Engineer: The target is the sulfur reduction protein DsrE from Verrucomicrobiota: MEQEQVPKARKLGILISVAPTHASFHHGLQLAAAALTAKDEVYLYCLDDAVAGVEDQRVQTLRGHGLRLFACAYACQRRKIVPGENALYGGLTLLNDVMSATDRFVSFN

The starting nanobody is: QVQLQESGGGLVQPGGSLRLSCIASGRTGLVYTTGWFRQVPGKERTFVSGIVLDTGWTYYVNSVKGRFTISRDRAKNTVYLQMNSLKPEDTAVYYCAARTLLRPGAYWGQGTQVTVSS

Computed backbone of the complex, before any changes:
Amino acid sequence: MEQEQVPKARKLGILISVAPTHASFHHGLQLAAAALTAKDEVYLYCLDDAVAGVEDQRVQTLRGHGLRLFACAYACQRRKIVPGENALYGGLTLLNDVMSATDRFVSFN
Amino acid sequence: QVQLQESGGGLVQPGGSLRLSCIASGRTGLVYTTGWFRQVPGKERTFVSGIVLDTGWTYYVNSVKGRFTISRDRAKNTVYLQMNSLKPEDTAVYYCAARTLLRPGAYWGQGTQVTVSS
Repeated sequence: MEQEQVPKARKLGILISVAPTHASFHHGLQLAAAALTAKDEVYLYCLDDAVAGVEDQRVQTLRGHGLRLFACAYACQRRKIVPGENALYGGLTLLNDVMSATDRFVSFN
Repeated sequence: QVQLQESGGGLVQPGGSLRLSCIASGRTGLVYTTGWFRQVPGKERTFVSGIVLDTGWTYYVNSVKGRFTISRDRAKNTVYLQMNSLKPEDTAVYYCAARTLLRPGAYWGQGTQVTVSS
């Protein structure tokens, strides 16, 4: 280990619960973009209205830069959003595992 | 690593039924979702049905809703697709896919042929 330790990528979890048109959605993506630039691993979990943003162009651009994308299956079901290949879909167990796997976890509501 | 093996395809008449199986092996405890996709030659693979394994929540494309049922047997690491009231347009190679936290993409099986013809 480099002496106090070998630097490893930090793992940032971000929860967004508002629609893609909401300012907080944009702010969450700005944090994700900054963290990706800083070489962090970024995990974005879309809850509630944010599940409509899985195919949002801004989100897909960040996926091209390494963003790990997750979405609430229940929220998709209620909104008649068919799951695709661009996110990992799950329930509260998946959310808990994302929170446990990350070093910091922040929400945008 | 997760490995998937599909089975249960075959030739049936319109209105008939088939049950597809997808057996998972390897690090199966890391699988959060399993889904079925289908592909007609010359076209892109399309979503059919999926299940979120820890909650049991299921999803279907509209064209199969009410006719197909996805289910799971946790003890056997197996997901099933019960296909009833089959139509010629259901003819395709059916693929099983599994998603984990280990990688962004899905693990895929080799596919099983379903043919609906009189």

All structures and binding effects discussed here are computed, not measured.

Numbering sequentially along each chain, what do the binder edits L101V and R103P in CDR3 do?

Analyst: Together they are computed to be strongly unfavorable. In the starting design, our reference, L101 rests against target F70, L94, D97 and V98, while R103 only grazes target R68. The mutant cannot be placed reliably on the target, and neither edit can be blamed alone.

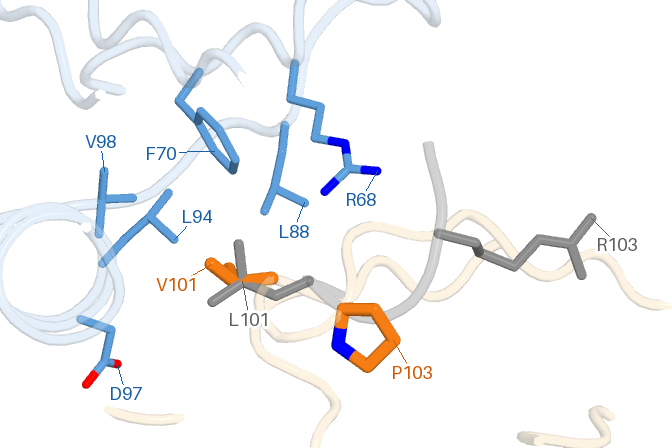
L101V and R103P, with old side chains gray, new ones orange, and target residues including R68, F70 and L94 blue. Dashes in these pictures mark polar contacts in a single prediction; the text goes by what most predictions agree on, which may be fewer bonds.

Engineer: What about V52T in CDR2?

Analyst: It is computed to be unfavorable. Valine sits against target A73 and G90, whereas threonine only brushes A73 and Y89. Their sizes are similar, so this spot probably prefers a methyl to a hydroxyl.

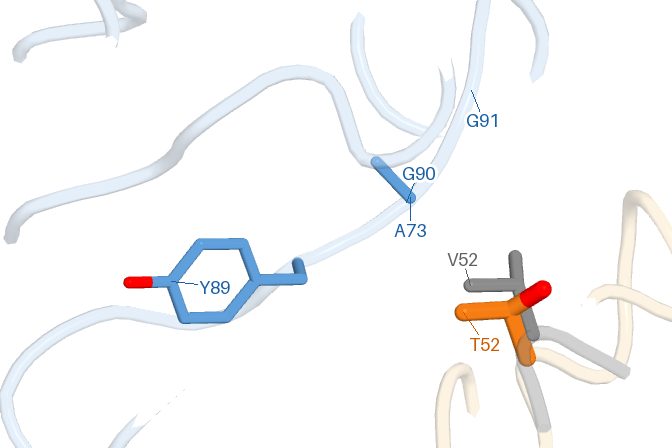
V52T beside target A73, Y89 and G90.

Engineer: And D54Y in CDR2 with T100A in CDR3?

Analyst: That pair is computed to be highly unfavorable. In the reference, D54 hydrogen-bonds to target T93, and T100 hardly reaches target L88. Tyrosine may be too bulky, but the mutant has two edits and no dependable modelled complex, so that is a guess.

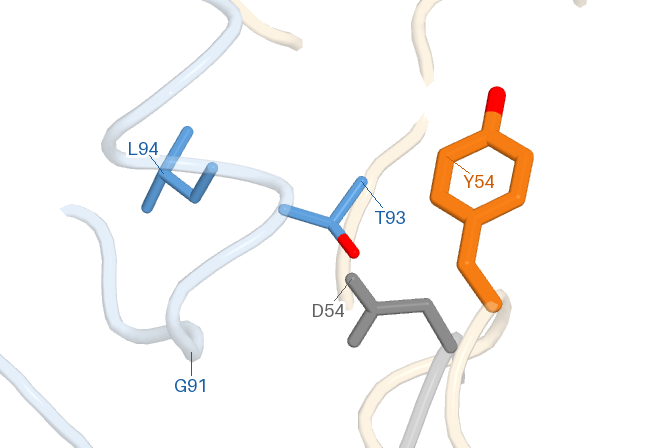
D54Y near target G91, T93 and L94.

Engineer: How does Y32E in CDR1 fare?

Analyst: It is computed to be very unfavorable. Tyrosine lies against target L88, L94 and D97 and hydrogen-bonds to D97. The mutant's placement is uncertain, plausibly because glutamate removes the ring and brings negative charge near that aspartate.

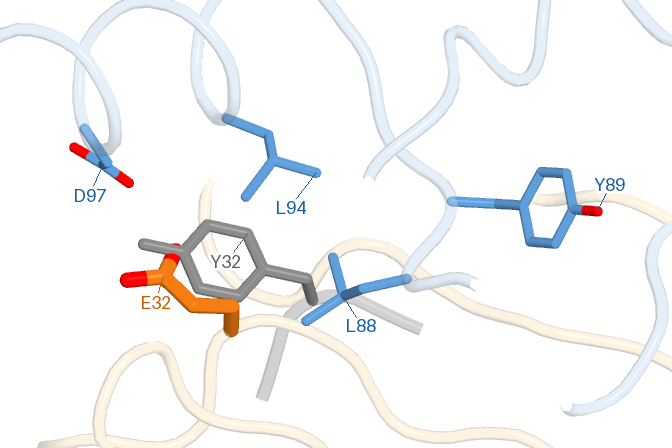
Y32E with target L88, L94 and D97.

Engineer: What happens with R99S in CDR3?

Analyst: The effect is computed to be strongly unfavorable. Arginine hydrogen-bonds to the backbone of target E85 and A87 and leans on L88. Serine is probably too short for either role, and no reliable binding arrangement emerges.

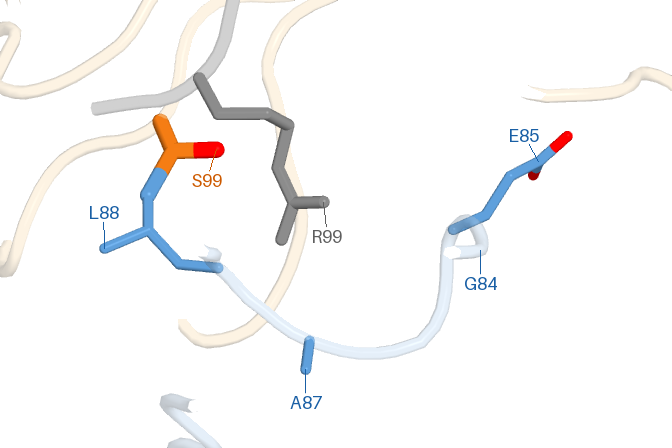
R99S near target E85, A87 and L88.

Engineer: And R99E at the same position?

Analyst: This is computed to be unfavorable, though less severely. Glutamate loses the hydrogen bonds but still lies against target L88. That suggests side-chain length preserves some packing, while the backbone carbonyls need a donor such as arginine.

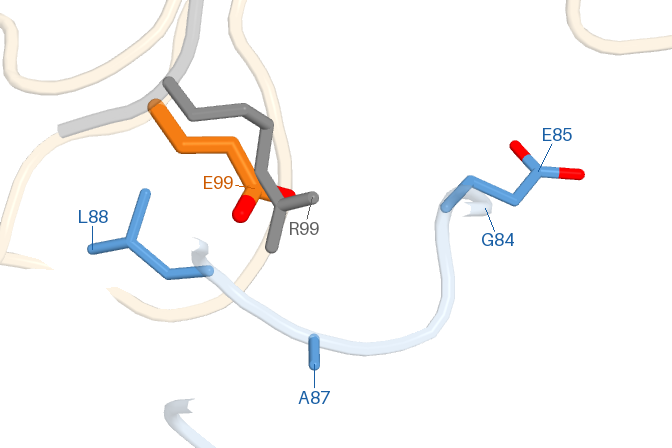
R99E near target E85, A87 and L88.

Engineer: What about T33K in CDR1 with R103Y in CDR3?

Analyst: The mutant is computed to be very unfavorable. The reference has T33 against target Y89 and R103 skimming target R68. Without a trustworthy structure for the mutant, the contacts cannot say which edit matters.

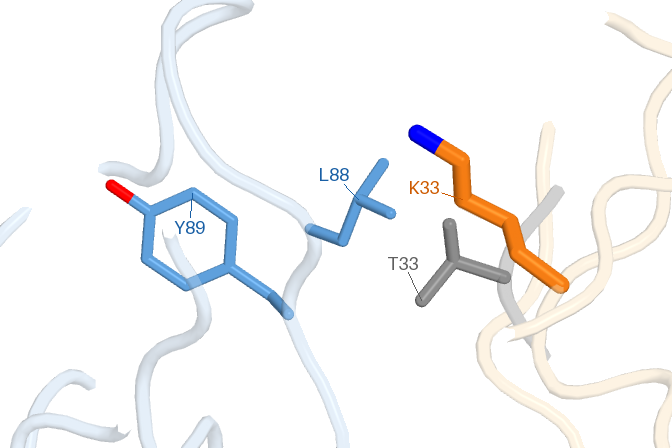
T33K beside target L88 and Y89.

Engineer: What does T100Y do?

Analyst: It is computed to be unfavorable. Either residue only grazes target L88, but binder R99 loses its hydrogen bond to target A87, and binder L101 its backbone bond to target R68. The ring may shift CDR3, at a cost that new packing by binder F37, F47 and L102 does not repay.

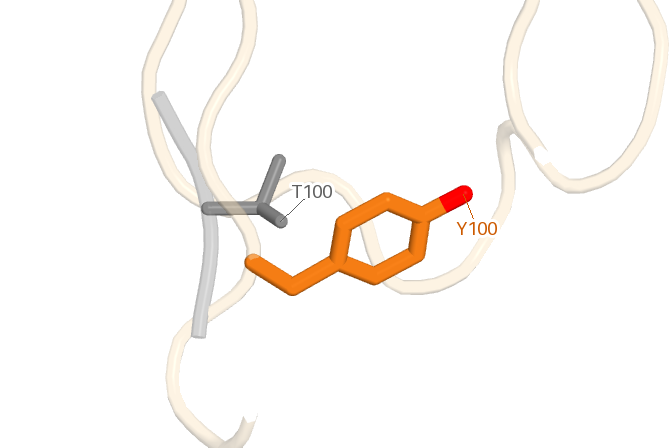
T100Y, with no target residue close enough to draw.

Engineer: How about W57I in CDR2?

Analyst: This edit is computed to be favorable, and the mutant becomes the reference. Isoleucine keeps tryptophan's contacts with target A73 and Y74 and adds Q77, while binder T55 now meets Y74. The smaller, branched side chain may fit this helix more closely, although binder R99 loses its bond to target A87.

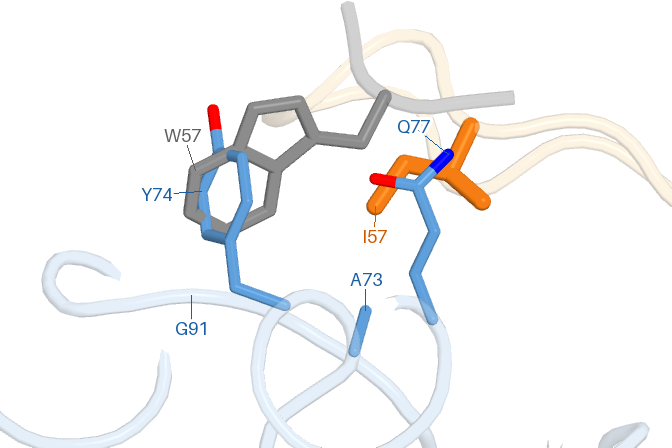
W57I against target A73, Y74 and Q77.

Engineer: And V52L on that background?

Analyst: Leucine is computed to be unfavorable. Valine here touches target A73, Y89 and G90, and leucine retains only Y89. Together with the threonine result, this suggests a site for something both small and nonpolar.

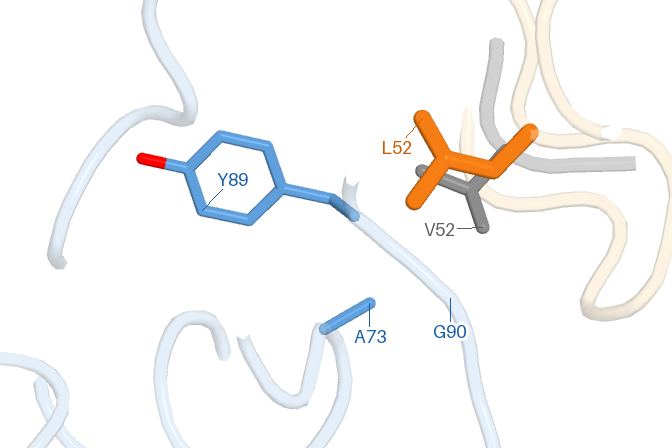
V52L beside target A73, Y89 and G90.

Engineer: What comes of T33Q with L101F?

Analyst: The combination is computed to be strongly favorable, and both edits join the reference. Q33 keeps threonine's contact with target Y89, adds L88 and hydrogen-bonds to the Y89 backbone. F101 retains leucine's contacts with target Y43, R68, F70, D97 and V98 and adds L94 and A101. Binder Y32 and R99 also gain bonds to the target backbone. Glutamine's reach and phenylalanine's broad nonpolar face could both contribute, but their effects are not separated.

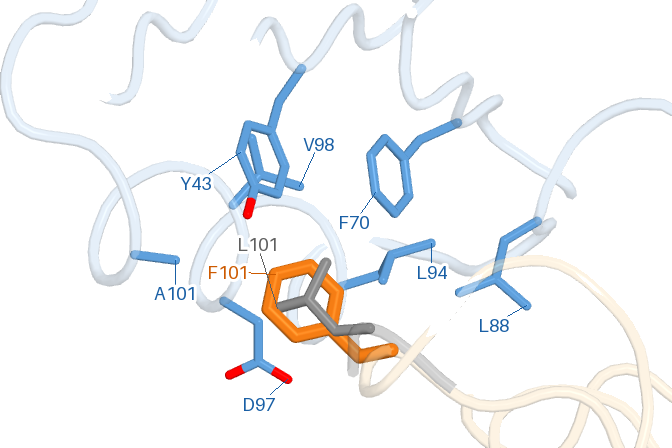
L101F among target Y43, F70, L94, V98 and A101.

Engineer: What about I57M with Y59I, both in CDR2?

Analyst: They are computed to be highly unfavorable. Methionine trades target Y74 for P83, while I59 keeps target P83 but loses tyrosine's contact with V82. Binder V52 also leaves target G90. Packing seems to loosen across CDR2, though either edit could be responsible.

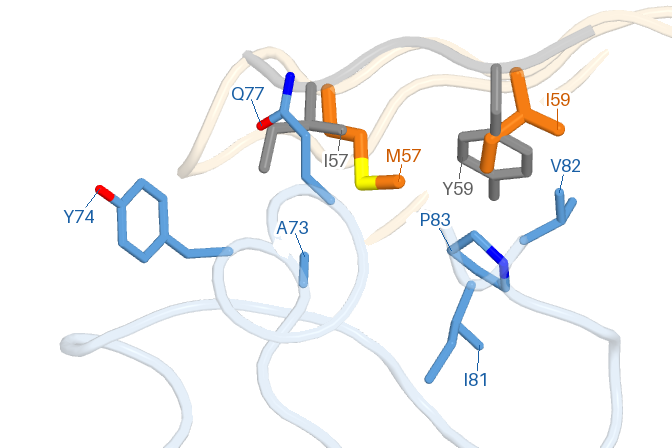
I57M and Y59I near target Y74, V82 and P83.

Engineer: And G29S in CDR1?

Analyst: It is computed to be neutral, so the reference keeps glycine. Neither residue makes lasting contact with the target, which probably explains the tolerance.

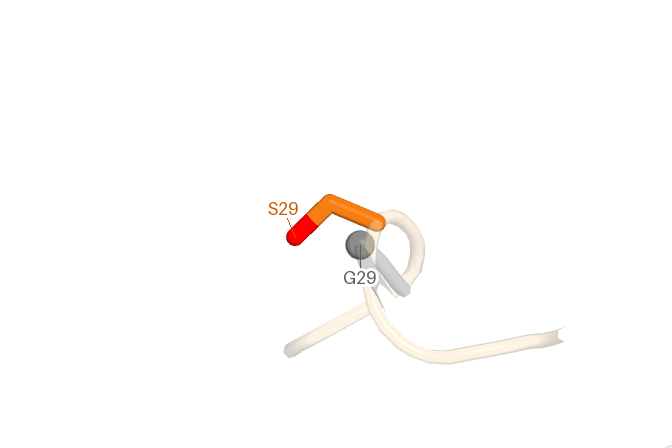
G29S, with no target residue near enough to show.

Engineer: What does the reversal I57W do now?

Analyst: It is computed to make little difference, and I57 stays. Tryptophan keeps target A73 and Q77 and exchanges Y74 for C76 and P83. Isoleucine's earlier advantage therefore seems to depend on the surrounding sequence.

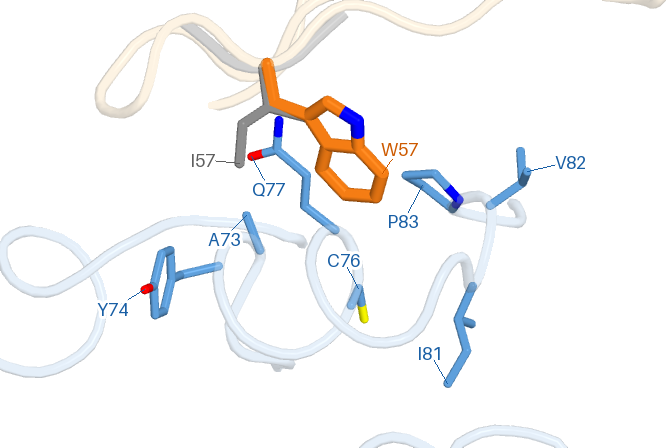
I57W with target A73, Y74, C76, Q77 and P83.

Engineer: How do Y32W and F101L fare together?

Analyst: This mutant is computed to be strongly unfavorable. W32 still covers target L88, T93 and L94 but lacks tyrosine's hydrogen bonds to T93 and D97. L101 gives up target L94, V98 and A101. Lost polar bonds and reduced nonpolar coverage may both matter.

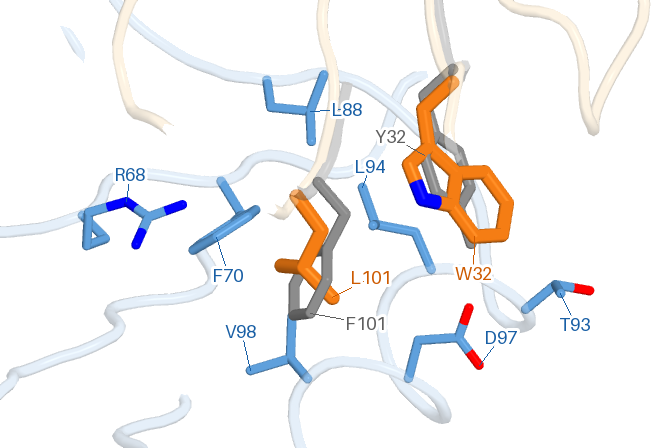
F101L and Y32W near target F70, T93, L94 and D97.

Engineer: What about D54Q?

Analyst: The edit is computed to be roughly neutral and is not kept. Glutamine loses aspartate's packing against target G90 and T93 but preserves the hydrogen bond to the G91 backbone, with mixed gains and losses elsewhere. Negative charge appears dispensable here.

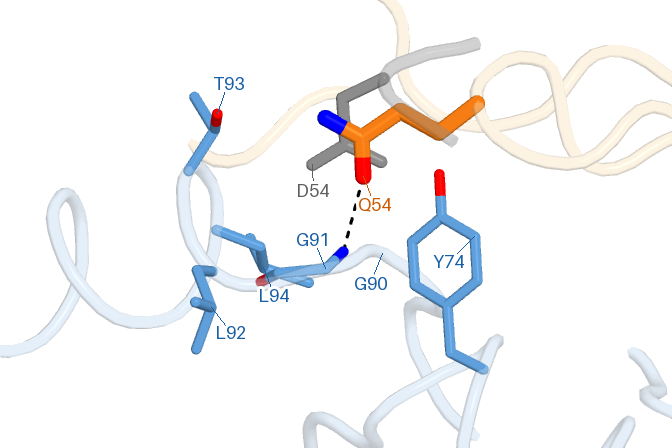
D54Q beside target G90, G91 and T93.

Engineer: And T100S?

Analyst: Serine is computed to be favorable and enters the reference. Threonine only brushes target L88, and serine brushes L88 and R68. Such faint contacts do not explain the gain, though with T100Y they hint that a small residue suits the loop.

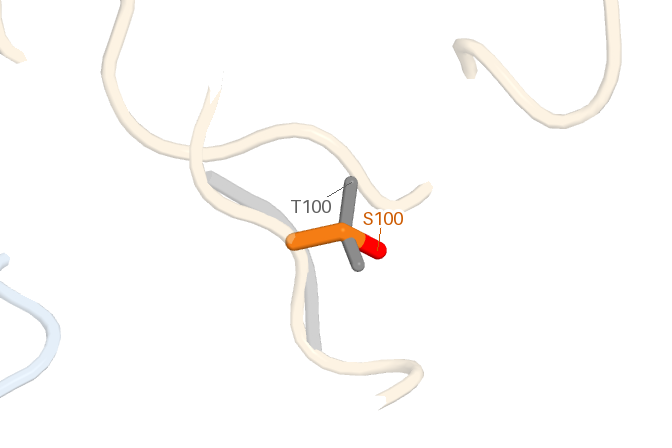
T100S, with no target residue within drawing range.

Engineer: Which design is best overall?

Analyst: The one carrying T33Q, W57I, T100S and L101F. It is computed to be far more favorable than the start, with a confidently predicted interface: QVQLQESGGGLVQPGGSLRLSCIASGRTGLVYQTGWFRQVPGKERTFVSGIVLDTGITYYVNSVKGRFTISRDRAKNTVYLQMNSLKPEDTAVYYCAARSFLRPGAYWGQGTQVTVSS

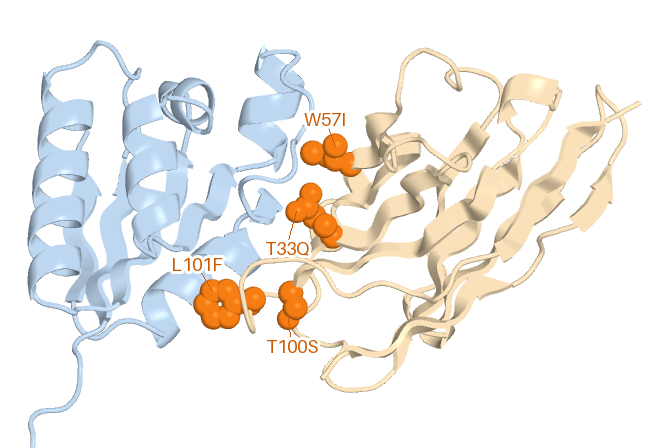
The final complex, with the target pale blue, the binder pale orange and side chains differing from the start as orange spheres.

Engineer: What does this target want from a binder?

Analyst: The predictions favor a broad hydrophobic residue at binder 101, such as phenylalanine, over target Y43, F70, L94 and V98. Around it they favor hydrogen bonds: binder Y32 to target T93 and D97, binder Q33 to the target Y89 backbone, and binder R99 to the backbone of target E85 and A87. The support for Q33 and F101 comes only from paired edits.

In CDR2, they favor small, nonpolar valine at 52, a hydrogen-bonding residue at 54, isoleucine or tryptophan at 57 against the target helix, and probably tyrosine at 59 over target V82 and P83. In CDR3, serine suits 100. They disfavor acidic residues at 32 or 99, a short side chain at 99, a polar or larger one at 52, and a bulky ring at 100.